Substitutions in a nanobody against a RelE/ParE family toxin

The target was a bacterial type II toxin-antitoxin system RelE/ParE family toxin.

Target sequence: MRLEFNRQAASDISQIMDYYEGVAGEQLADEFYSELQAYLRKAADSPQKYSIREHGLRQVQLEKFPYHFLFRIVDDNTVRILVVRHHSRRPSLGLHRR

Starting nanobody, numbered sequentially along the chain: QVQLVESGGGMVQPGGSLRLSCAASGFTGRYIFLSWVRRAPGKGPEWVSDIRVRTGSTWYADSVKGRFTISRDNAKNTLYLQMNSLKPEDTALYYCARRGPTGILNPDHWGQGTQVTVSS

A model of the two together, with the target as the first chain:
């Protein structure tokens, strides 16, 4: 299915990459992007595999990095990413994004 | 403004090689990616490869790893896709595209495409 990003979710990704580049260098930032891209493609390929949680959103957890993203299926061909956040952030972060 | 113009497509026999080019300019930002995406007859778009403009880091779809190489000449503002060991299933219209932070997997600019046909 096609991926769409809420504008703030795209900003989330940039901020996380800025964080890793600042603390550990460009290679770690690119490794984060690589893992995120792989899980985004898995979610787009098989979105129904992920259970609906609170607020009708589905969650995907990264393996190597302590981040997860929330998405919804918006139509037969489209998945929308609402937030990419660290596991320690408040559970309400990004739930109201459209 | 962002300009993306592909070239270098053609007909080639299985096992052959081609190099695609994309004149690609007008980028600003830290997280700009240039991509090759292909569309085979009767199929949806398939991601092929990315390069991150600032770092030169590259990524490939499993179907092309070891056969295709993405690269960029910064002085010429040109993106390349070197395609080796071509197979009939590589037959497609190949697009270069720009991806940015707002469109990490959704390109925000596209070229018109260049046709690659692999057949005996």
């Amino acid at each position: 299915m096609r991926l769409e990003f809420n504008r703030q979710a795209a900003s989330d990704i940039s901020q996380i990459m800025d964080y890793y580049e600042g603390v550990a260098g460009e290679q770690l930032a690119d490794e984060f992007y690589s893992e995120l891209q792989a899980y985004l493609r898995k979610a787009a390929d098989s979105p129904q595999k992920y259970s609906i949680r609170e607020h009708g959103l589905r969650q995907v957890q990264l393996e190597k990095f302590p981040y997860h993203f929330l998405f919804r299926i918006v139509d037969d061909n489209t998945v929308r990413i609402l937030v990419v956040r660290h596991h320690s952030r408040r559970p309400s972060l990004g739930l109201h994004r459209r | 403004q962002v300009q993306l113009v592909e070239s270098g497509g053609g007909m080639v026999q299985p096992g052959g090689s081609l190099r695609l080019s994309c004149a690609a300019s007008g980028f600003t930002g830290r997280y700009i990616f240039l991509s090759w995406v292909r569309r085979a007859p009767g199929k949806g778009p398939e991601w092929v490869s990315d390069i991150r403009v600032r770092t030169g880091s590259t990524w490939y779809a499993d179907s092309v790893k070891g056969r295709f190489t993405i690269s960029r000449d910064n002085a010429k503002n040109t993106l390349y896709l070197q395609m080796n060991s071509l197979k009939p299933e590589d037959t497609a219209l190949y697009y270069c595209a720009r991806r940015g932070p707002t469109g990490i997997l959704n390109p925000d600019h596209w070229g018109q495409g260049t046709q690659v046909t692999v057949s005996s």

Every structure, and every gain, loss or lack of change in binding, was computed rather than measured.

1. The first variant carried Y31G/T55K. In CDR1, Tyr31 had lain against the target's Ser14, Met17 and Asp18 and hydrogen-bonded to Asp18 and Glu21. In CDR2, Thr55 had touched the target's Glu26 and hydrogen-bonded to Asp30. Computed binding went down sharply, and the starting design remained the parent sequence. No reliable binding mode emerged. Removing a well-connected aromatic ring was a plausible cause, although the lysine may have contributed.

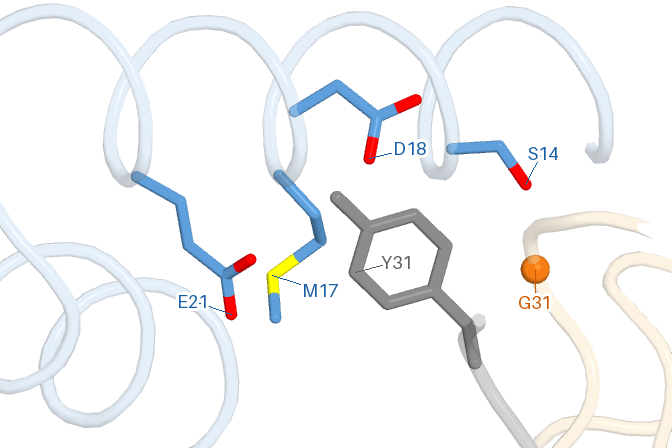
Y31G is shown near target Ser14, Met17, Asp18 and Glu21, with the old side chain gray, the new residue orange and the target's residues blue. Each close-up shows one of several predicted models, with close polar atoms joined by dashes; the text goes by what most predictions agree on, which may be fewer bonds.

2. Next came Y31H/R54K/P101V. Tyr31 had held the contacts just described, Arg54 had lacked a steady partner, and Pro101 in CDR3 had only grazed the target's Ser14. The combination was predicted to strengthen binding and became the parent sequence. His31 retained contact with target Ser14, Met17 and Asp18, while Lys54 formed salt bridges with target Glu21 and Glu26. Val101 nestled against target Ile13 and Tyr33, its backbone hydrogen-bonding to the tyrosine. Either the added charge pairing or the hydrophobic contact could have helped.

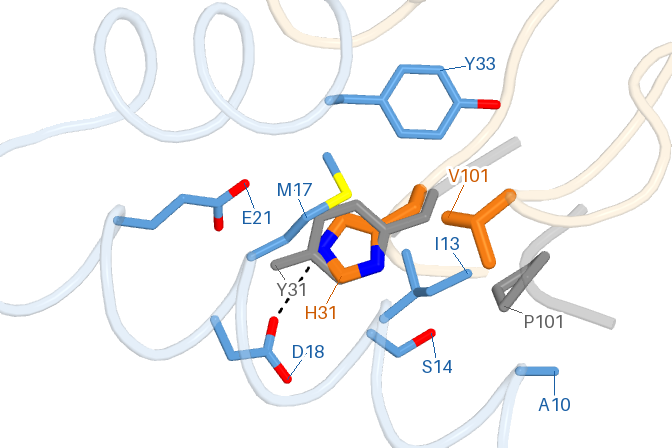
Y31H and P101V are shown with target Ile13, Ser14, Met17, Asp18 and Tyr33.

3. H31F/D50L/W59H replaced His31, hydrogen-bonded to target Asp18; Asp50, just within reach of target Gln37; and Trp59, which had rested on target Asp30 and Ser34. This variant was expected to reduce affinity greatly. It could not be placed reliably on the target, perhaps because phenylalanine cannot donate the hydrogen bond to Asp18 and histidine covers less surface than tryptophan.

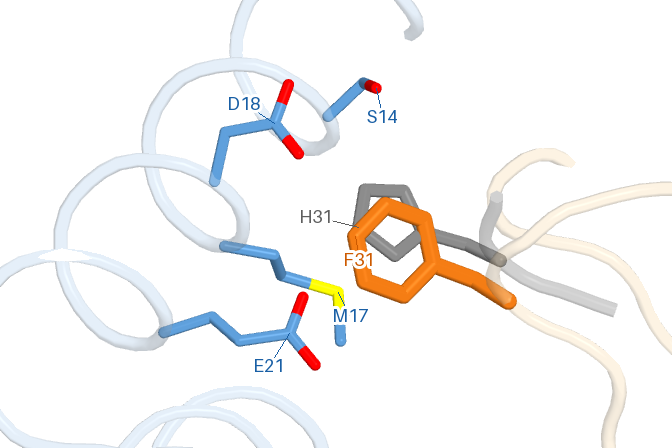
H31F is shown with target Ser14, Met17, Asp18 and Glu21.

4. R52Y/W59N altered two CDR2 residues. Arg52 had formed salt bridges with target Glu21 and Asp30, and Trp59 had added a hydrogen bond to its packing against target Ser34. The pair was predicted to destabilize the complex severely. The bound arrangement was uncertain, but losing both a positive charge and a broad ring beside an acidic surface offered a likely explanation.

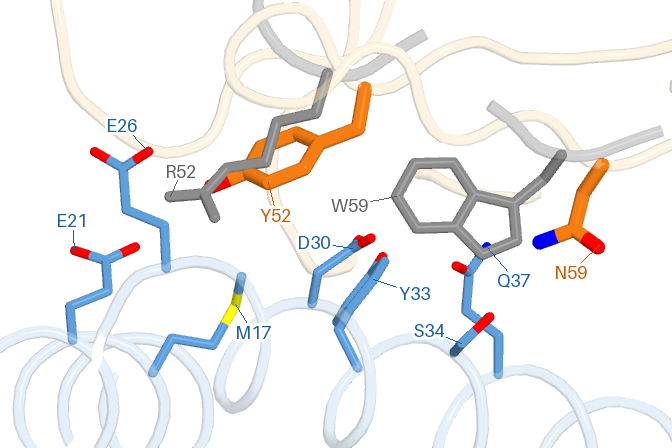
R52Y and W59N are shown with target Glu21, Asp30, Tyr33 and Ser34.

5. In R30Y/T102R, the outgoing Arg30 had paired with target Asp18, and Thr102 had sat against target Phe5 and Ala10. Computed binding fell steeply, leaving no dependable picture of the new contacts. Tyrosine could not preserve the salt bridge, and a long, charged arginine probably suited the nonpolar patch poorly.

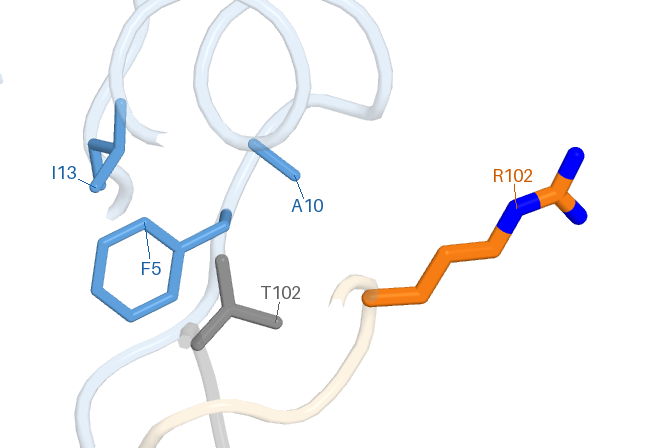
T102R is shown near target Phe5, Ala10 and Ile13, with the variant overlaid on the parent's pose.

6. S57N/T102G exchanged Ser57, a hydrogen-bond partner of target Asp30, and removed the Thr102 side chain from target Phe5 and Ala10. Predicted affinity was essentially unchanged, so the parent sequence was kept. Asn57 still bonded to Asp30, whereas Gly102 only skimmed its patch. A new hydrogen bond from Asp50 to target Gln37, and contact between Trp59 and target Tyr33, may have balanced any loss.

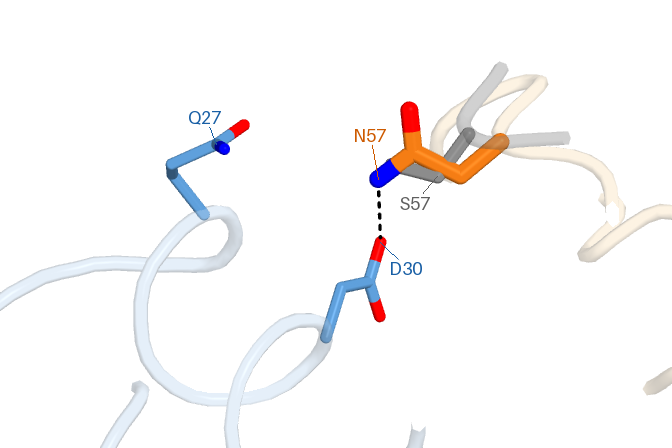
S57N is shown with target Gln27 and Asp30.

7. T55Y/S57T/I104F followed. Thr55 and Ser57 had both hydrogen-bonded to target Asp30, while Ile104 had lightly brushed target Tyr33, Gln37 and Leu40. The variant was predicted to weaken binding. Thr57 kept its bond, and Phe104 reached target Leu3, Gln37 and Arg41. However, Tyr55 bonded to target Glu21 instead of Asp30, and Lys54 lost its salt bridge to target Glu26. Disturbing this polar network may have outweighed the extra packing.

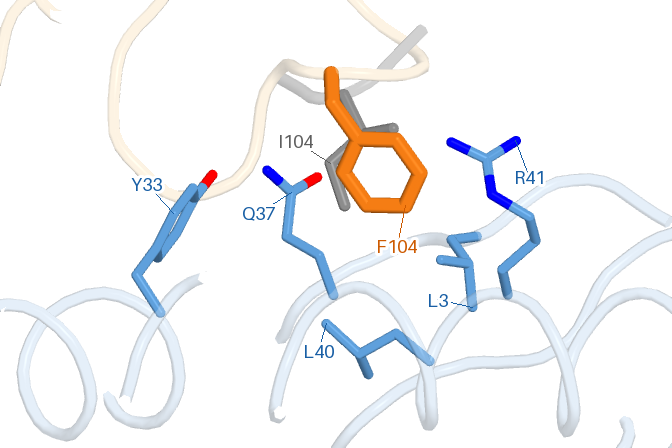
I104F is shown with target Leu3, Tyr33, Gln37, Leu40 and Arg41.

8. K54H/T55Y/T102Y introduced three rings. Lys54 had paired with target Glu21 and Glu26, Thr55 had touched target Glu26 and Asp30, and Thr102 had met target Phe5 and Ala10. A large reduction in affinity was expected, and no trustworthy complex was obtained. Since Tyr55 had allowed a defined binding mode in variant 7, the lost charge at 54 or the bulk at 102 may have added to the damage.

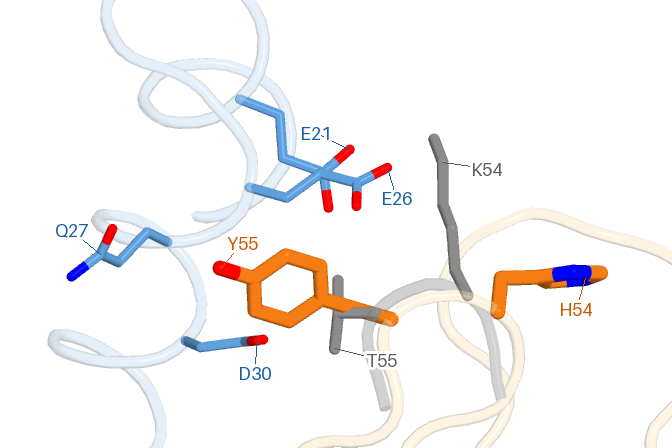
T55Y and K54H are shown with target Glu21, Glu26, Gln27 and Asp30.

9. S57N was then tested alone, replacing the serine that had both touched and hydrogen-bonded to target Asp30. Computed binding went down. Asn57 retained the hydrogen bond but lost the close packing, suggesting that a compact hydroxyl fitted better than a longer amide. Comparison with variant 6 implied that T102G had offset this cost.

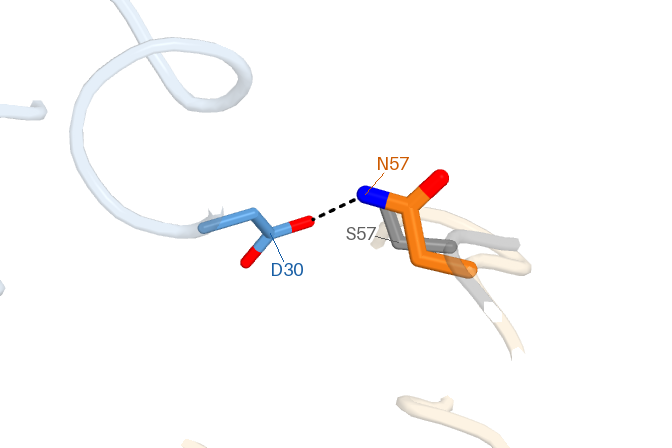
S57N is shown beside target Asp30.

10. D50N/R52N made two charged residues neutral. Asp50 had made marginal contact with target Gln37, and Arg52 had bridged target Glu21 and Asp30. The substitutions were predicted to destabilize the complex. Asn50 remained peripheral, Asn52 hydrogen-bonded to Asp30, and Lys54 lost its salt bridge to Glu21. As in variant 4, this acidic surface appeared to prefer a positive charge at binder position 52.

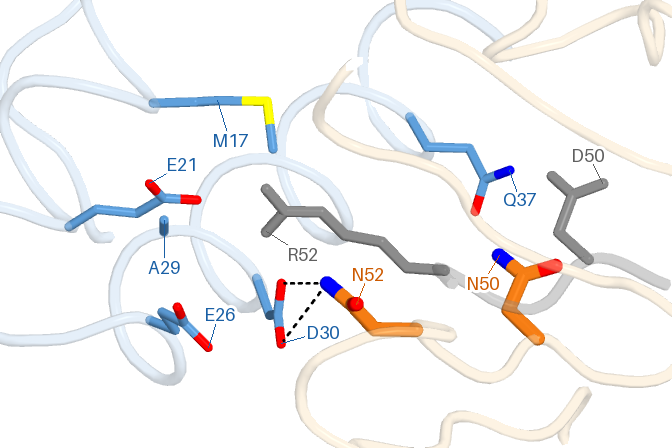
R52N and D50N are shown with target Glu21, Glu26, Asp30 and Gln37.

11. V101L lengthened the CDR3 side chain that had rested against target Ile13 and Tyr33. This substitution was expected to enhance affinity greatly, and the variant became the parent sequence. Leu101 kept those contacts and the backbone hydrogen bond to Tyr33 while extending to target Ser14 and Met17, where the binder's His31 gave up its packing. Leucine probably filled the largely hydrophobic space between the target's helices more completely.

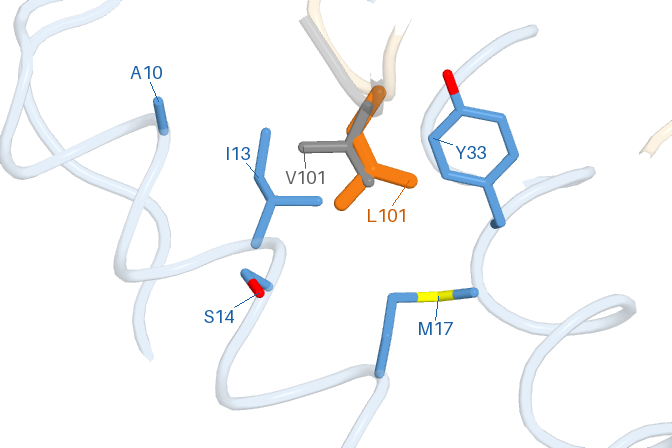
V101L is shown with target Ala10, Ile13, Ser14, Met17 and Tyr33.

12. G100I added a branched side chain where Gly100 had scarcely met target Tyr33. Binding was predicted to weaken markedly. Ile100 found no lasting partner, Arg99 lost its hydrogen bond to target Gln37, and Leu101 lost both its contact with target Ser14 and its backbone bond to Tyr33. Glycine may have permitted a loop shape that positioned its neighbors.

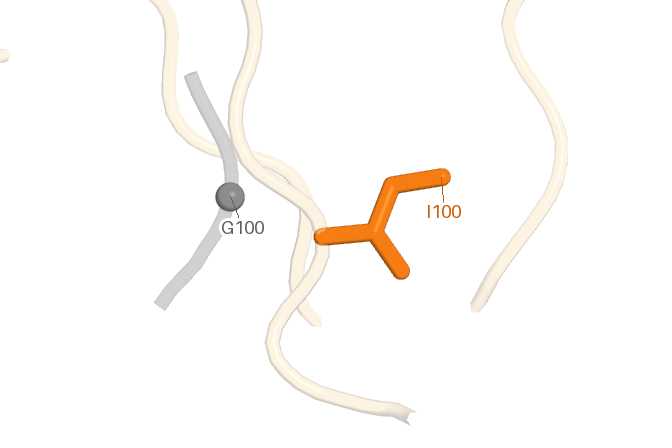
G100I is shown with no target residue near enough to draw.

13. R30K/R99H/G100T changed Arg30, paired with target Asp18; Arg99, hydrogen-bonded to target Tyr33 and Gln37 but near the like-charged Arg41; and Gly100, at the edge of target Tyr33. Computed binding declined. Lys30 preserved the salt bridge, but His99 lost both hydrogen bonds and Thr100 made no steady contact. Leu101 again lost its backbone bond, consistent with a need for glycine at 100, although the histidine could also have been responsible.

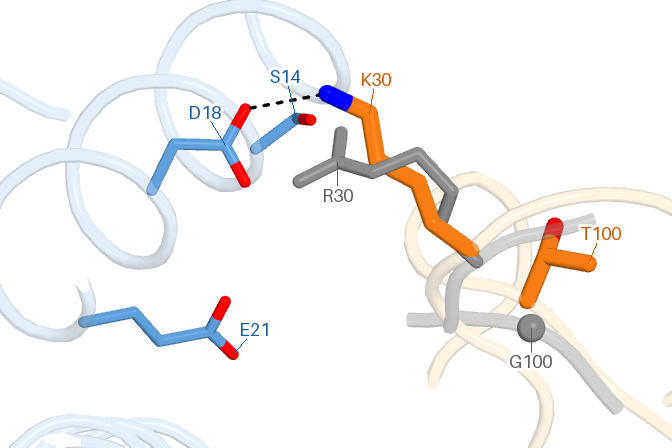
R30K and G100T are shown with target Ser14, Asp18 and Glu21.

14. D50H replaced Asp50, which in the current parent sequence had formed a salt bridge with target Arg41. This single change was predicted to destabilize the complex substantially. His50 hydrogen-bonded to target Gln37 instead, apparently a poor exchange for an acidic partner to the arginine.

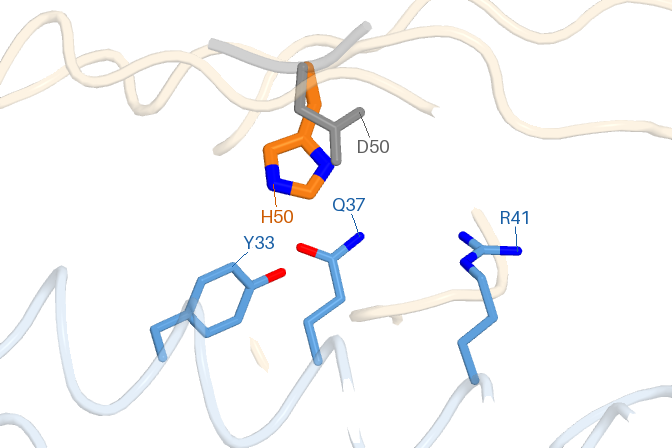
D50H is shown with target Tyr33, Gln37 and Arg41.

15. R30H/R99M/I104E spanned two loops. Arg30 had paired with target Asp18, Arg99 had bonded to target Tyr33 and Gln37, and Ile104 by now lay against target Leu3, Gln37, Leu40 and Arg41. Computed binding dropped a long way. The nanobody shifted on the target: Met99 met target Phe5 and Ile13, His30 hardly reached Asp18, and Glu104 had no stable partner. Asp50 and Lys54 each lost a salt bridge. Placing a charge on a partly hydrophobic patch may have encouraged the move.

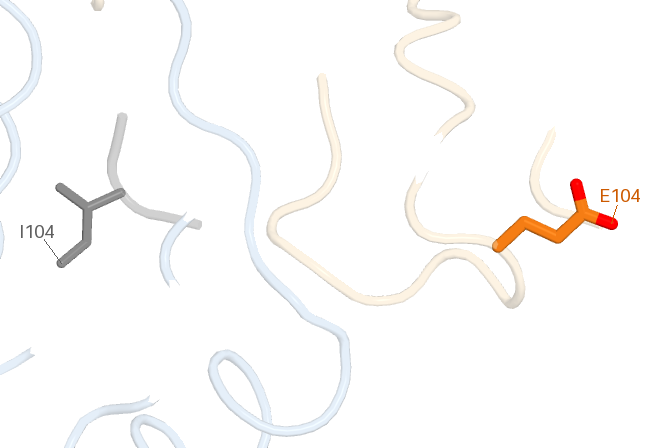
I104E is shown with the parent overlaid on the new pose and no target residue near enough to draw.

16. R30L/F33Y replaced Arg30, the partner of target Asp18, and the binder's Phe33, which had leaned on the target's Tyr33. The variant was expected to reduce affinity considerably. The new tyrosine maintained the aromatic contact, but Leu30 had no consistent partner. The missing salt bridge was the most visible explanation, though a cost from the added hydroxyl could not be excluded.

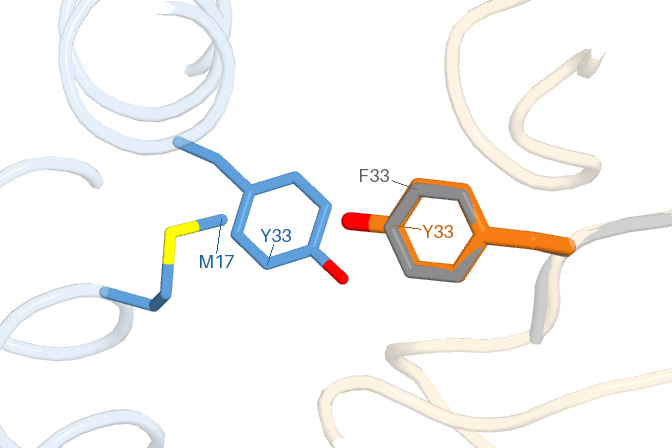
The binder's F33Y is shown with target Met17 and Tyr33.

17. H31Y/K54G replaced His31, by now only loosely touching target Ser14, Met17, Asp18 and Glu21, and Lys54, which had paired with target Glu21 and Glu26. The variant was predicted to stabilize the complex and was carried forward. Tyr31 settled against Met17 and Glu21 and hydrogen-bonded to both the side chain and backbone of Asp18, while Gly54 had no regular contact. The tyrosine's interactions probably outweighed the lost salt bridges, though neither substitution was tested alone.

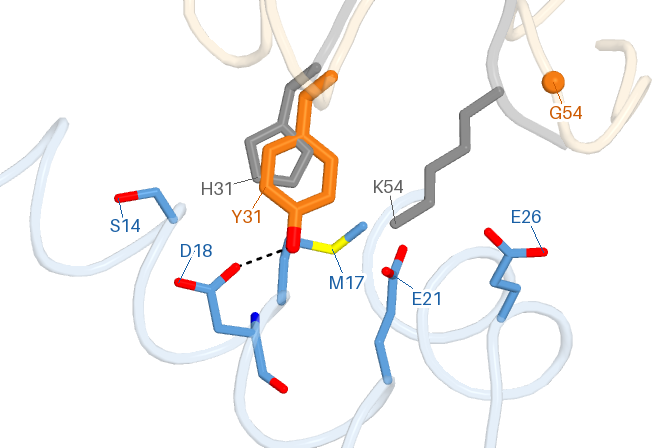
H31Y and K54G are shown with target Met17, Asp18, Glu21 and Glu26.

Variant 17 was the best design overall, with a confidently modelled interface and much stronger predicted binding than the starting nanobody. Because Tyr31 had been restored, its net substitutions were R54G/P101L.

Final sequence: QVQLVESGGGMVQPGGSLRLSCAASGFTGRYIFLSWVRRAPGKGPEWVSDIRVGTGSTWYADSVKGRFTISRDNAKNTLYLQMNSLKPEDTALYYCARRGLTGILNPDHWGQGTQVTVSS

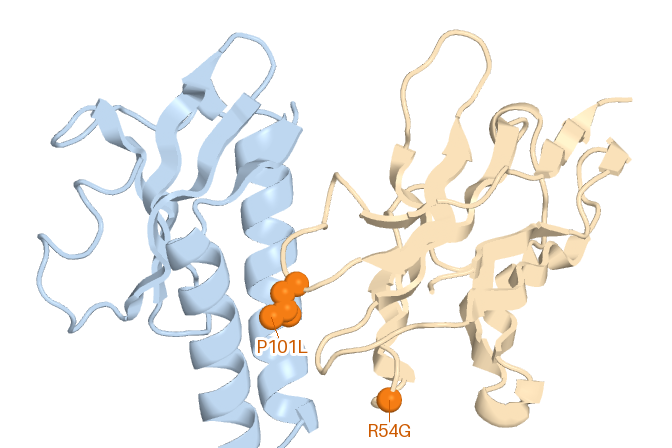
The final complex is shown with the target pale blue, the binder pale orange and the side chains that differ from the start as orange spheres.

Against this target, the predictions favored hydrophobic packing from CDR3 alongside matched charges. The clearest gain came from leucine at binder position 101, spanning target Ile13, Ser14, Met17 and Tyr33. Around it, the favored design kept glycine at 100, a hydrogen-bonding arginine at 99, a small residue at 102, and aliphatic side chains at 104 and 105 near target Leu3.

For the target's acidic Asp18, Glu21 and Asp30, the predictions favored positive charges at binder positions 30 and 52, tyrosine at 31, and small hydroxyl side chains at 55 and 57, with tryptophan alongside at 59. Position 54 could do without a charge, at least with Tyr31 present. The target's Arg41 was best served by aspartate at 50.

Single substitutions argued against isoleucine at 100, histidine at 50 and asparagine at 57. Less certainly, because they came in combinations, the predictions also disfavored removing the arginines at 30, 52 or 99, shrinking Trp59, enlarging 55 or 102, and placing an acid at 104.